Our target was a type II toxin-antitoxin system VapC family toxin from Microbacterium.

Target sequence: MRILYIDTSALIKRVVAEDESDSLADALRLAVDDAATLMTSRLAEVEVSRALRSRFDGDAADHAVPDALSGVGVAPITDVVLAFARTLEPPVVRTRDAIHLATAIALGAHEVWTYDDRFAEGARRAGIAVQMHGRRRHE

Starting minibinder sequence: MEEAFERIEEILFEVVENPGEGLDGFADQVVEIIRENGLPFKEVQQFMFRFLTKYADRLSFALIERLFYLRKQVYEKLKKINPNANYGYSSQ

Folding the sequences together gives this model.
């Protein structure tokens, strides 16, 4: 069974149309069809909510947050996650990245889906495959 | 192997039950089991997370942190033995 960790940068693209959003939506459909387990952190729940409430108002805001998290399990921020996050070293400098990475590792995530280069580097260092669906090579 | 992970679990219990004892001897024992059985470090790390998840509500934060220091010492000792190995992606 595949566990896919979806971070805040990817969750937001589900409800804010950006260049990669179509590719991400296609990848999510395929992952669900493959019975993958989609996971994120309660930290992402906070980050998504704050980011989307600053962008949407009224009924749109009420629907955007749950839409971003739809079909994605939310892992608690436990003492285990916090203790591990305290021990993470460069390139994991930001507290938010440390908590996300510690959560992904604790879950045994097979892949991390993100568009944040700093988080991606930390995940690669930890031996987790990184996917940036729709990201183009520059030629 | 499952027998190797049972031995590791016994060491994890001893680390928890003997909080005043230094970690170096425990780390040596875990390293020996890893090398004897060809265990990927990534799998040992995940086992430690499963152990912590199972017992976290009965462990103080200090004891949880102590197990992460054990993990770090095991990793560092493995890197000293074979600095060119990628302990994150062993395929055995």

Everything said here about structure and binding comes from computed models, not from measurement.

In the first round, binder isoleucine 64 went to leucine, and predicted affinity held about level. Ile64, on helix 4, had rested against target Val80 and Ala83. Leucine kept both and reached target Asp79, while binder Glu65 and Tyr89 also picked up contacts. None of this added up to an advantage, so the starting design remained the reference, the best design so far, on which the next substitution was made.

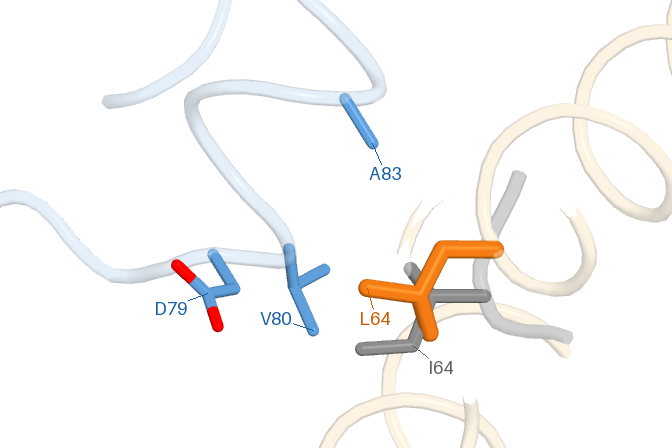
Isoleucine 64 to leucine, with the old side chain in gray, the new one in orange, and target Asp79, Val80 and Ala83 in blue. In every panel, a dashed line is a polar contact in that particular model; the discussion ignores those that don't recur across predictions.

Round two changed arginine 71 to leucine, and predicted affinity rose sharply. On helix 4, Arg71 had leaned on target Phe84, whereas leucine made no lasting contact with the target. The contacts alone did not explain the gain. Perhaps it helped to remove a charge from beside a hydrophobic surface, or perhaps leucine steadied the helix. Leu71 entered the reference.

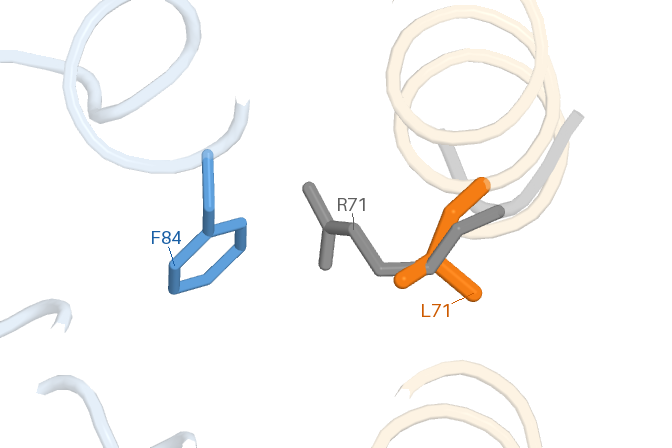
Arginine 71 to leucine, beside target Phe84.

Round three took phenylalanine 49 to aspartate and brought a steep fall in predicted affinity. From helix 3, Phe49 had covered target Val80, Phe84, Ile105 and Ala106. With aspartate there, the binder could not be placed reliably. Burying a short, charged side chain among nonpolar ones is costly, and it probably could not replace the packing of the ring. Phe49 stayed.

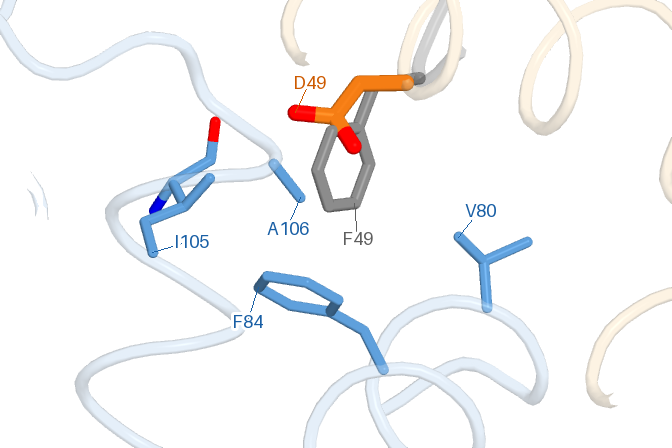
Phenylalanine 49 to aspartate, superimposed on the earlier design's pose, with target Val80, Phe84, Ile105 and Ala106.

In round four, serine 91 to asparagine left predicted affinity essentially unchanged. This loop serine had only grazed target Arg125, and asparagine found no consistent partner. Neither polar side chain seemed to contribute much, and the reference stood.

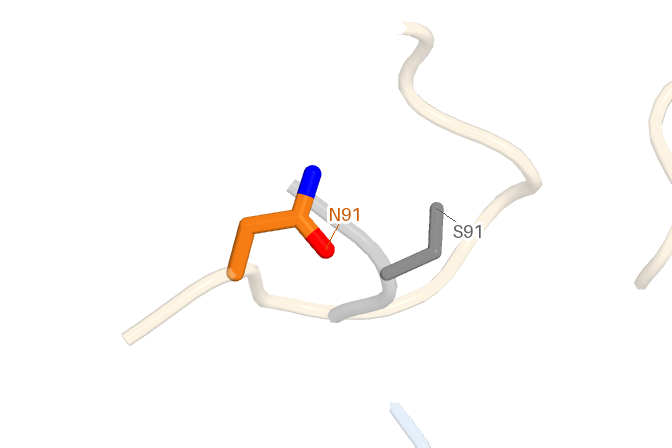
Serine 91 to asparagine, with the old binder overlaid on the new pose and no target residue near enough to draw.

Round five changed phenylalanine 49 to tyrosine, and predicted affinity fell a long way. The packing against target Val80, Phe84, Ile105 and Ala106 gave way to a model with no dependable binding arrangement. Notice that tyrosine adds only a hydroxyl group. The likely reading was that this hydrophobic patch lacked either the room or a hydrogen-bond partner for it. The substitution was dropped.

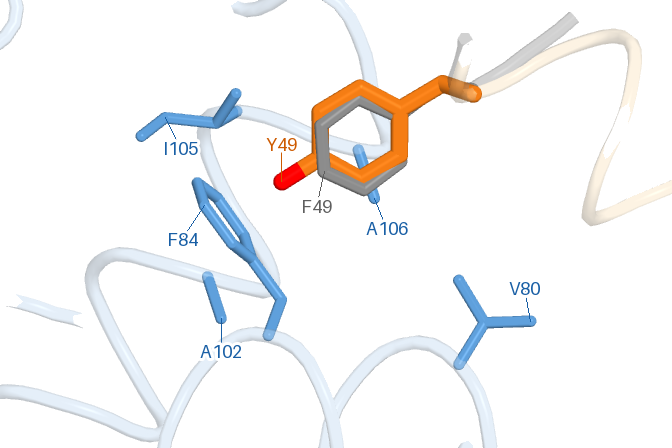
Phenylalanine 49 to tyrosine, among target Val80, Phe84, Ala102, Ile105 and Ala106.

With glutamine 45 to arginine in round six, predicted affinity rose. Gln45, on helix 3, had lain against target Ile105. Arginine preserved that contact and added a hydrogen bond to the backbone of target Ala126, its length plausibly letting the stem pack while the tip reached a carbonyl. Meanwhile, binder Lys72 lost its packing against target Glu89 but gained a hydrogen bond to the backbone of target Thr87. Arg45 was carried forward.

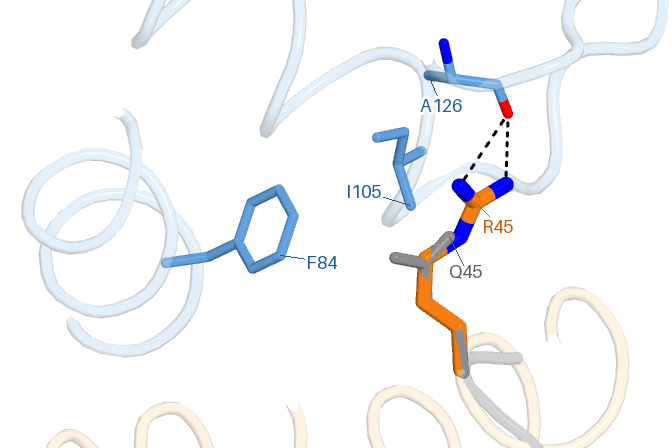
Glutamine 45 to arginine, with target Phe84, Ile105 and Ala126.

Round seven changed isoleucine 64 to alanine, and predicted affinity fell. Where isoleucine had fitted against target Val80 and Ala83, alanine merely brushed Ala83, and binder Lys72 lost its bond to the target Thr87 backbone. A methyl group was apparently too small to fill the space. The reference kept Ile64.

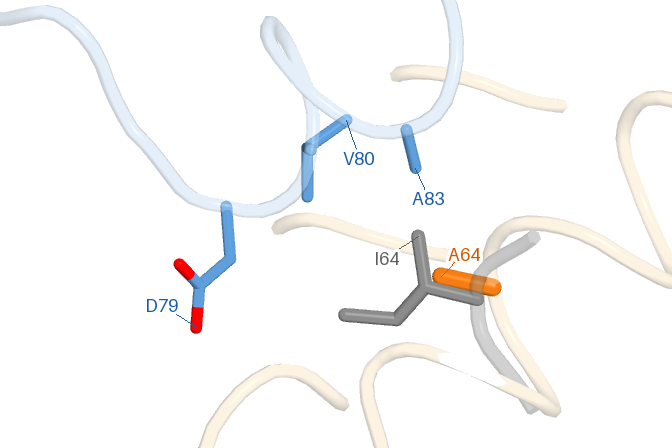
Isoleucine 64 to alanine, near target Asp79, Val80 and Ala83.

Isoleucine 64 to phenylalanine, in round eight, produced a large fall in predicted affinity. No trustworthy placement emerged to compare with isoleucine's contacts at target Val80 and Ala83. Taken with the leucine and alanine results, this suggested a space suited to a medium aliphatic side chain and too tight for a ring. Ile64 again remained.

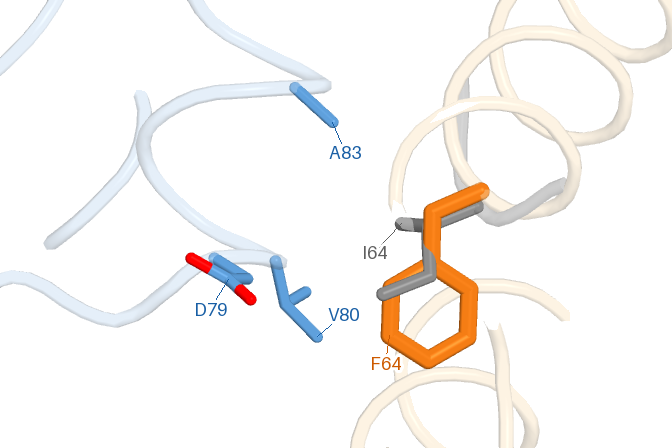
Isoleucine 64 to phenylalanine, overlaid on the earlier design's pose, with target Asp79, Val80 and Ala83.

In round nine, alanine 56 went to leucine, and predicted affinity fell. Both side chains only skimmed target Val80, so the contacts offered no explanation. The extra bulk may have disturbed the binder loop in which this residue sat. Ala56 was retained.

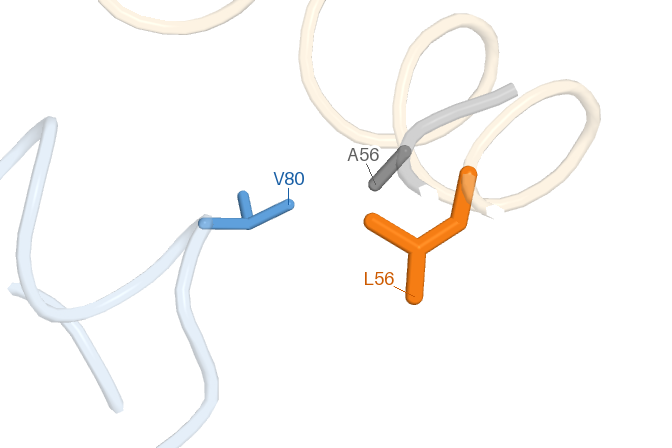
Alanine 56 to leucine, next to target Val80.

Round ten changed lysine 72 to proline, and the fall in predicted affinity was severe. Lys72 had formed a salt bridge with target Glu89 and a hydrogen bond to the backbone of target Thr87. Proline held neither, and binder Tyr89 lost its contacts with target Phe84 and Thr87. Because proline lacks the backbone amide hydrogen that a helix uses, it may also have distorted helix 4. The reference was unchanged.

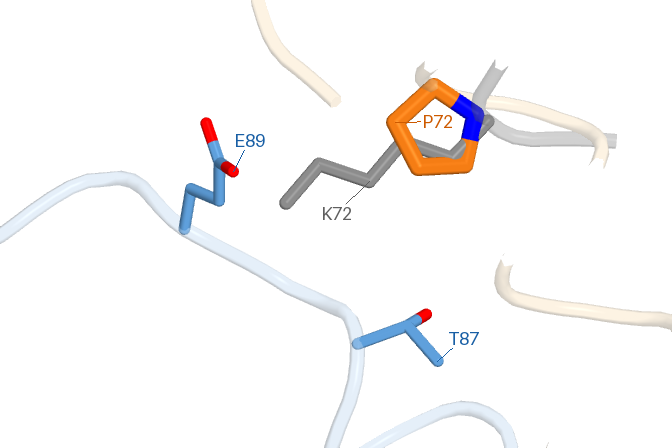
Lysine 72 to proline, with target Thr87 and Glu89.

When phenylalanine 61 went to lysine in round eleven, predicted affinity fell. From helix 4, the ring had spread across target Asp79, Leu82, Ala83 and Arg86, while lysine touched only Asp79. Elsewhere, binder Arg45 gained packing against target Phe84, and binder Glu76 came near the like charge of target Glu89. Despite its charged residues, the surface facing position 61 seemed to prefer nonpolar coverage, and Phe61 stayed.

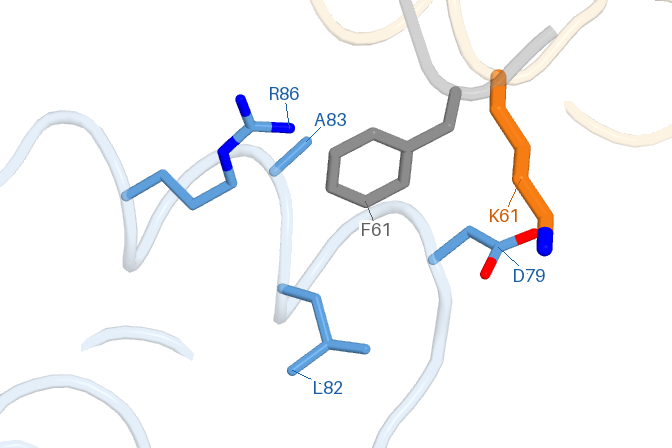
Phenylalanine 61 to lysine, facing target Asp79, Leu82, Ala83 and Arg86.

Round twelve took serine 90 to proline, and predicted affinity rose. The loop serine had hydrogen-bonded to the backbone of target Gly122 and touched target Arg125 and Ala126. Proline instead nestled against target Phe84, Leu88, Leu101 and Ala126. Its rigid, nonpolar ring probably suited that hydrophobic surface and restrained the loop, enough to outweigh binder Tyr89 losing its contacts with target Phe84 and Thr87. Pro90 joined the reference.

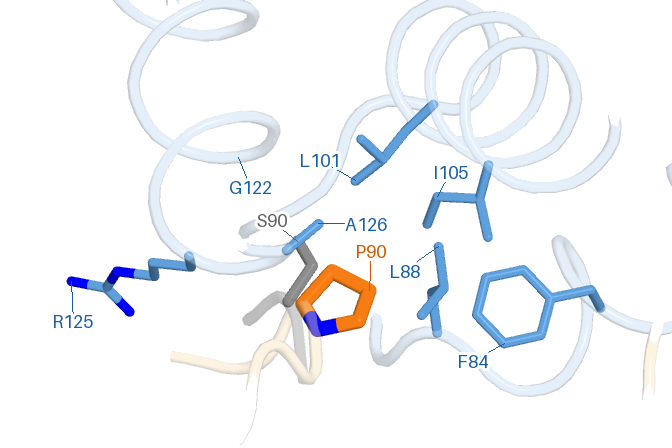
Serine 90 to proline, with target Phe84, Leu88, Leu101, Ile105, Gly122, Arg125 and Ala126.

In round thirteen, proline 90 to asparagine made predicted affinity fall. Asparagine left the hydrophobic cluster and lay against target Arg125. Binder Tyr89 regained target Phe84 but lost a backbone-to-backbone hydrogen bond with Arg125, and binder Tyr69 parted from target Thr87. A polar, more flexible residue apparently could not seat the loop in the same way, so Pro90 was kept.

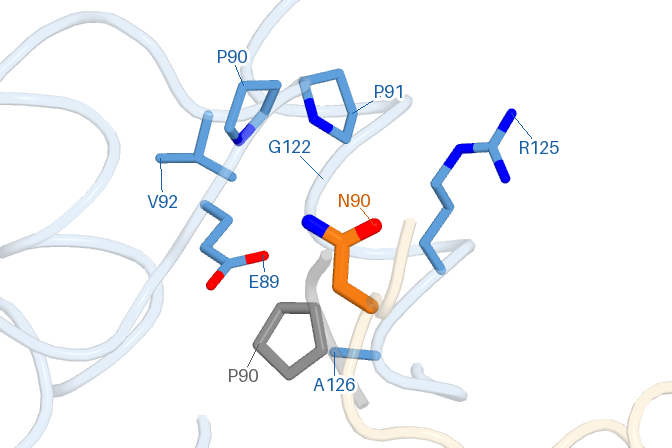
Binder proline 90 to asparagine, with target residues including Glu89, Gly122, Arg125 and Ala126.

Round fourteen changed proline 90 to histidine, and again predicted affinity fell. Histidine also traded proline's hydrophobic contacts for target Arg125, and the backbone bond between binder Tyr89 and that arginine disappeared. Simply having a ring did not seem enough, which pointed to proline's compact shape or its backbone constraint. The reference stood.

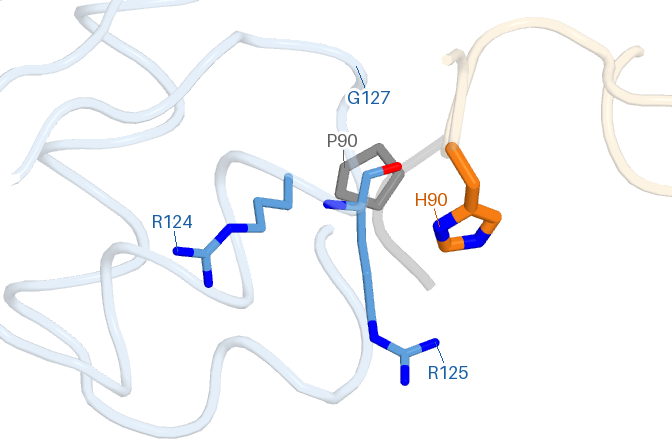
Proline 90 to histidine, with the old binder superimposed on the new pose, near target Arg124, Arg125 and Gly127.

Leucine 52 to alanine, in round fifteen, gave a rise in predicted affinity. At this helix 3 position, both residues touched target Val80. The gains appeared elsewhere, as binder Lys42 packed against target Gly127 and binder Tyr89 against target Phe84 and Leu88. The smaller side chain may have let the binder settle more closely, and Ala52 was carried forward.

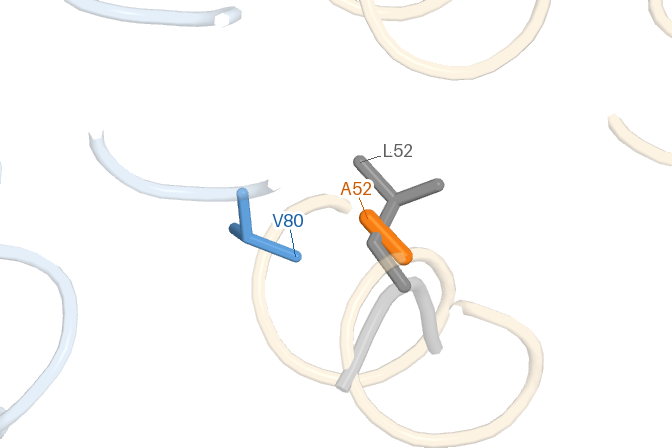
Leucine 52 to alanine, beside target Val80.

In round sixteen, phenylalanine 49 went to leucine, and predicted affinity fell. Leucine held on to target Phe84, Ile105 and Ala106 but no longer reached Val80. Binder Tyr89 exchanged its hydrophobic packing for hydrogen bonding with target Thr87, and binder Lys72 lost its bond to that residue. The penalty was milder than with aspartate or tyrosine, suggesting that nonpolar character did part of the job and the ring's reach did the rest. Phe49 remained.

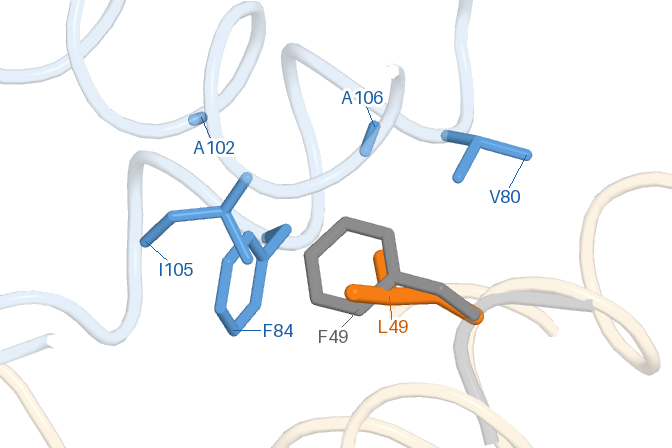
Phenylalanine 49 to leucine, among target Val80, Phe84, Ala102, Ile105 and Ala106.

Round seventeen took phenylalanine 61 to leucine, and predicted affinity scarcely moved. Leucine lost target Leu82 but still covered Asp79, Ala83 and Arg86. Binder Glu65 gained packing against target Arg86, while binder Lys72 lost its bond to the target Thr87 backbone. Here, unlike at position 49, an aliphatic side chain appeared sufficient. With no gain, the reference kept Phe61.

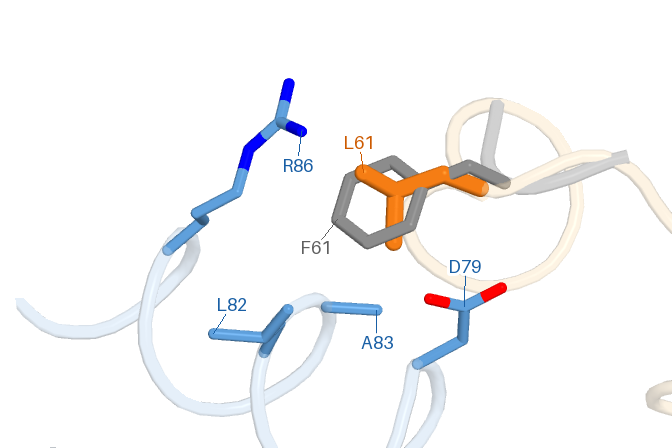
Phenylalanine 61 to leucine, facing target Asp79, Leu82, Ala83 and Arg86.

With phenylalanine 68 to asparagine in round eighteen, predicted affinity fell steeply. Phe68, on helix 4, had pressed against target Val80, Ala83 and Phe84. Asparagine still touched Phe84 and formed hydrogen bonds to target Thr87 and the Ala83 backbone. Other contacts came and went, with binder Phe49 losing target Val80. The new polar bonds presumably could not repay the loss of a buried hydrophobic ring, and Phe68 stayed.

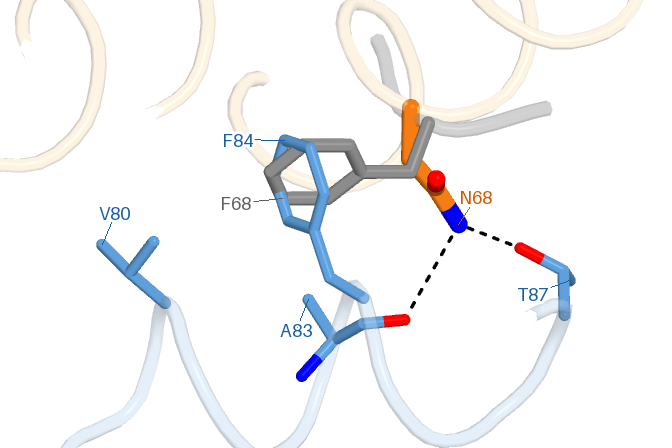
Phenylalanine 68 to asparagine, with target Val80, Ala83, Phe84 and Thr87.

Round nineteen changed glutamate 76 to arginine, and predicted affinity was about the same. On helix 4, Glu76 had sat near the like charge of target Glu89, and arginine turned that pairing into a salt bridge. The contacts did not explain why this brought no benefit, although water can screen such charges. The substitution was not adopted.

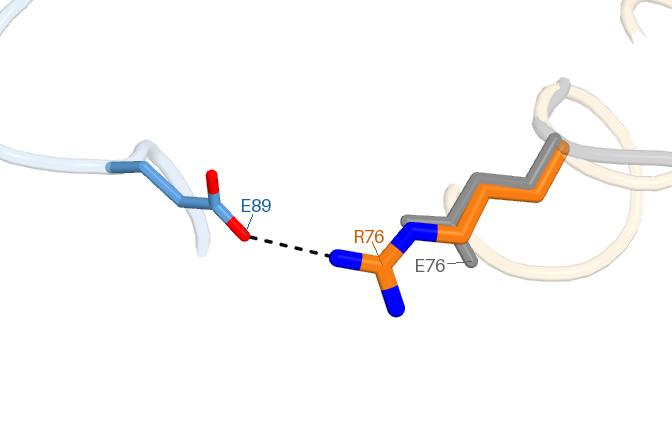
Glutamate 76 to arginine, opposite target Glu89.

The best design overall was therefore the reference from round fifteen. It combined arginine 71 to leucine, glutamine 45 to arginine, serine 90 to proline and leucine 52 to alanine. Its predicted affinity had risen far above that of the start, and its interface was modelled with confidence.

Final minibinder sequence: MEEAFERIEEILFEVVENPGEGLDGFADQVVEIIRENGLPFKEVRQFMFRFATKYADRLSFALIERLFYLLKQVYEKLKKINPNANYGYPSQ

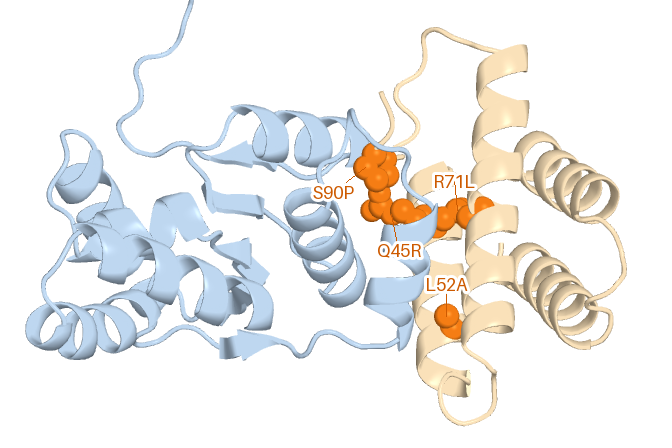
The whole final complex, with the target in pale blue, the binder in pale orange and the side chains that differ from the start as orange spheres.

So what did this target want from a binder? Above all, the predictions favored well-fitted hydrophobic coverage of target Val80, Ala83, Phe84, Ile105 and Ala106. On the binder, that meant phenylalanine at 49 and 68, and isoleucine or leucine at 64. Nearby, position 61 accepted phenylalanine or leucine, alanine did better than leucine at 52 and 56, and leucine did far better than arginine at 71. In the loop, the models preferred proline at 90, packed with binder Tyr89 against target Phe84 and Leu88.

Around that core, the predictions favored long polar side chains: binder Arg45 reaching the backbone of target Ala126, and binder Lys72 meeting target Thr87 and Glu89. Binder Lys42 and Gln46 also bonded to the target backbone, and binder Glu65 paired with target Arg86, though those positions were never varied.

The predictions argued against polar or charged groups at binder positions 49, 61, 68 and 90, against shrinking 49 or 64, against an aromatic ring at 64, and against proline within helix 4 at 72. An added hydrogen bond or salt bridge was no guarantee of higher predicted affinity, least of all when it came at the expense of hydrophobic packing.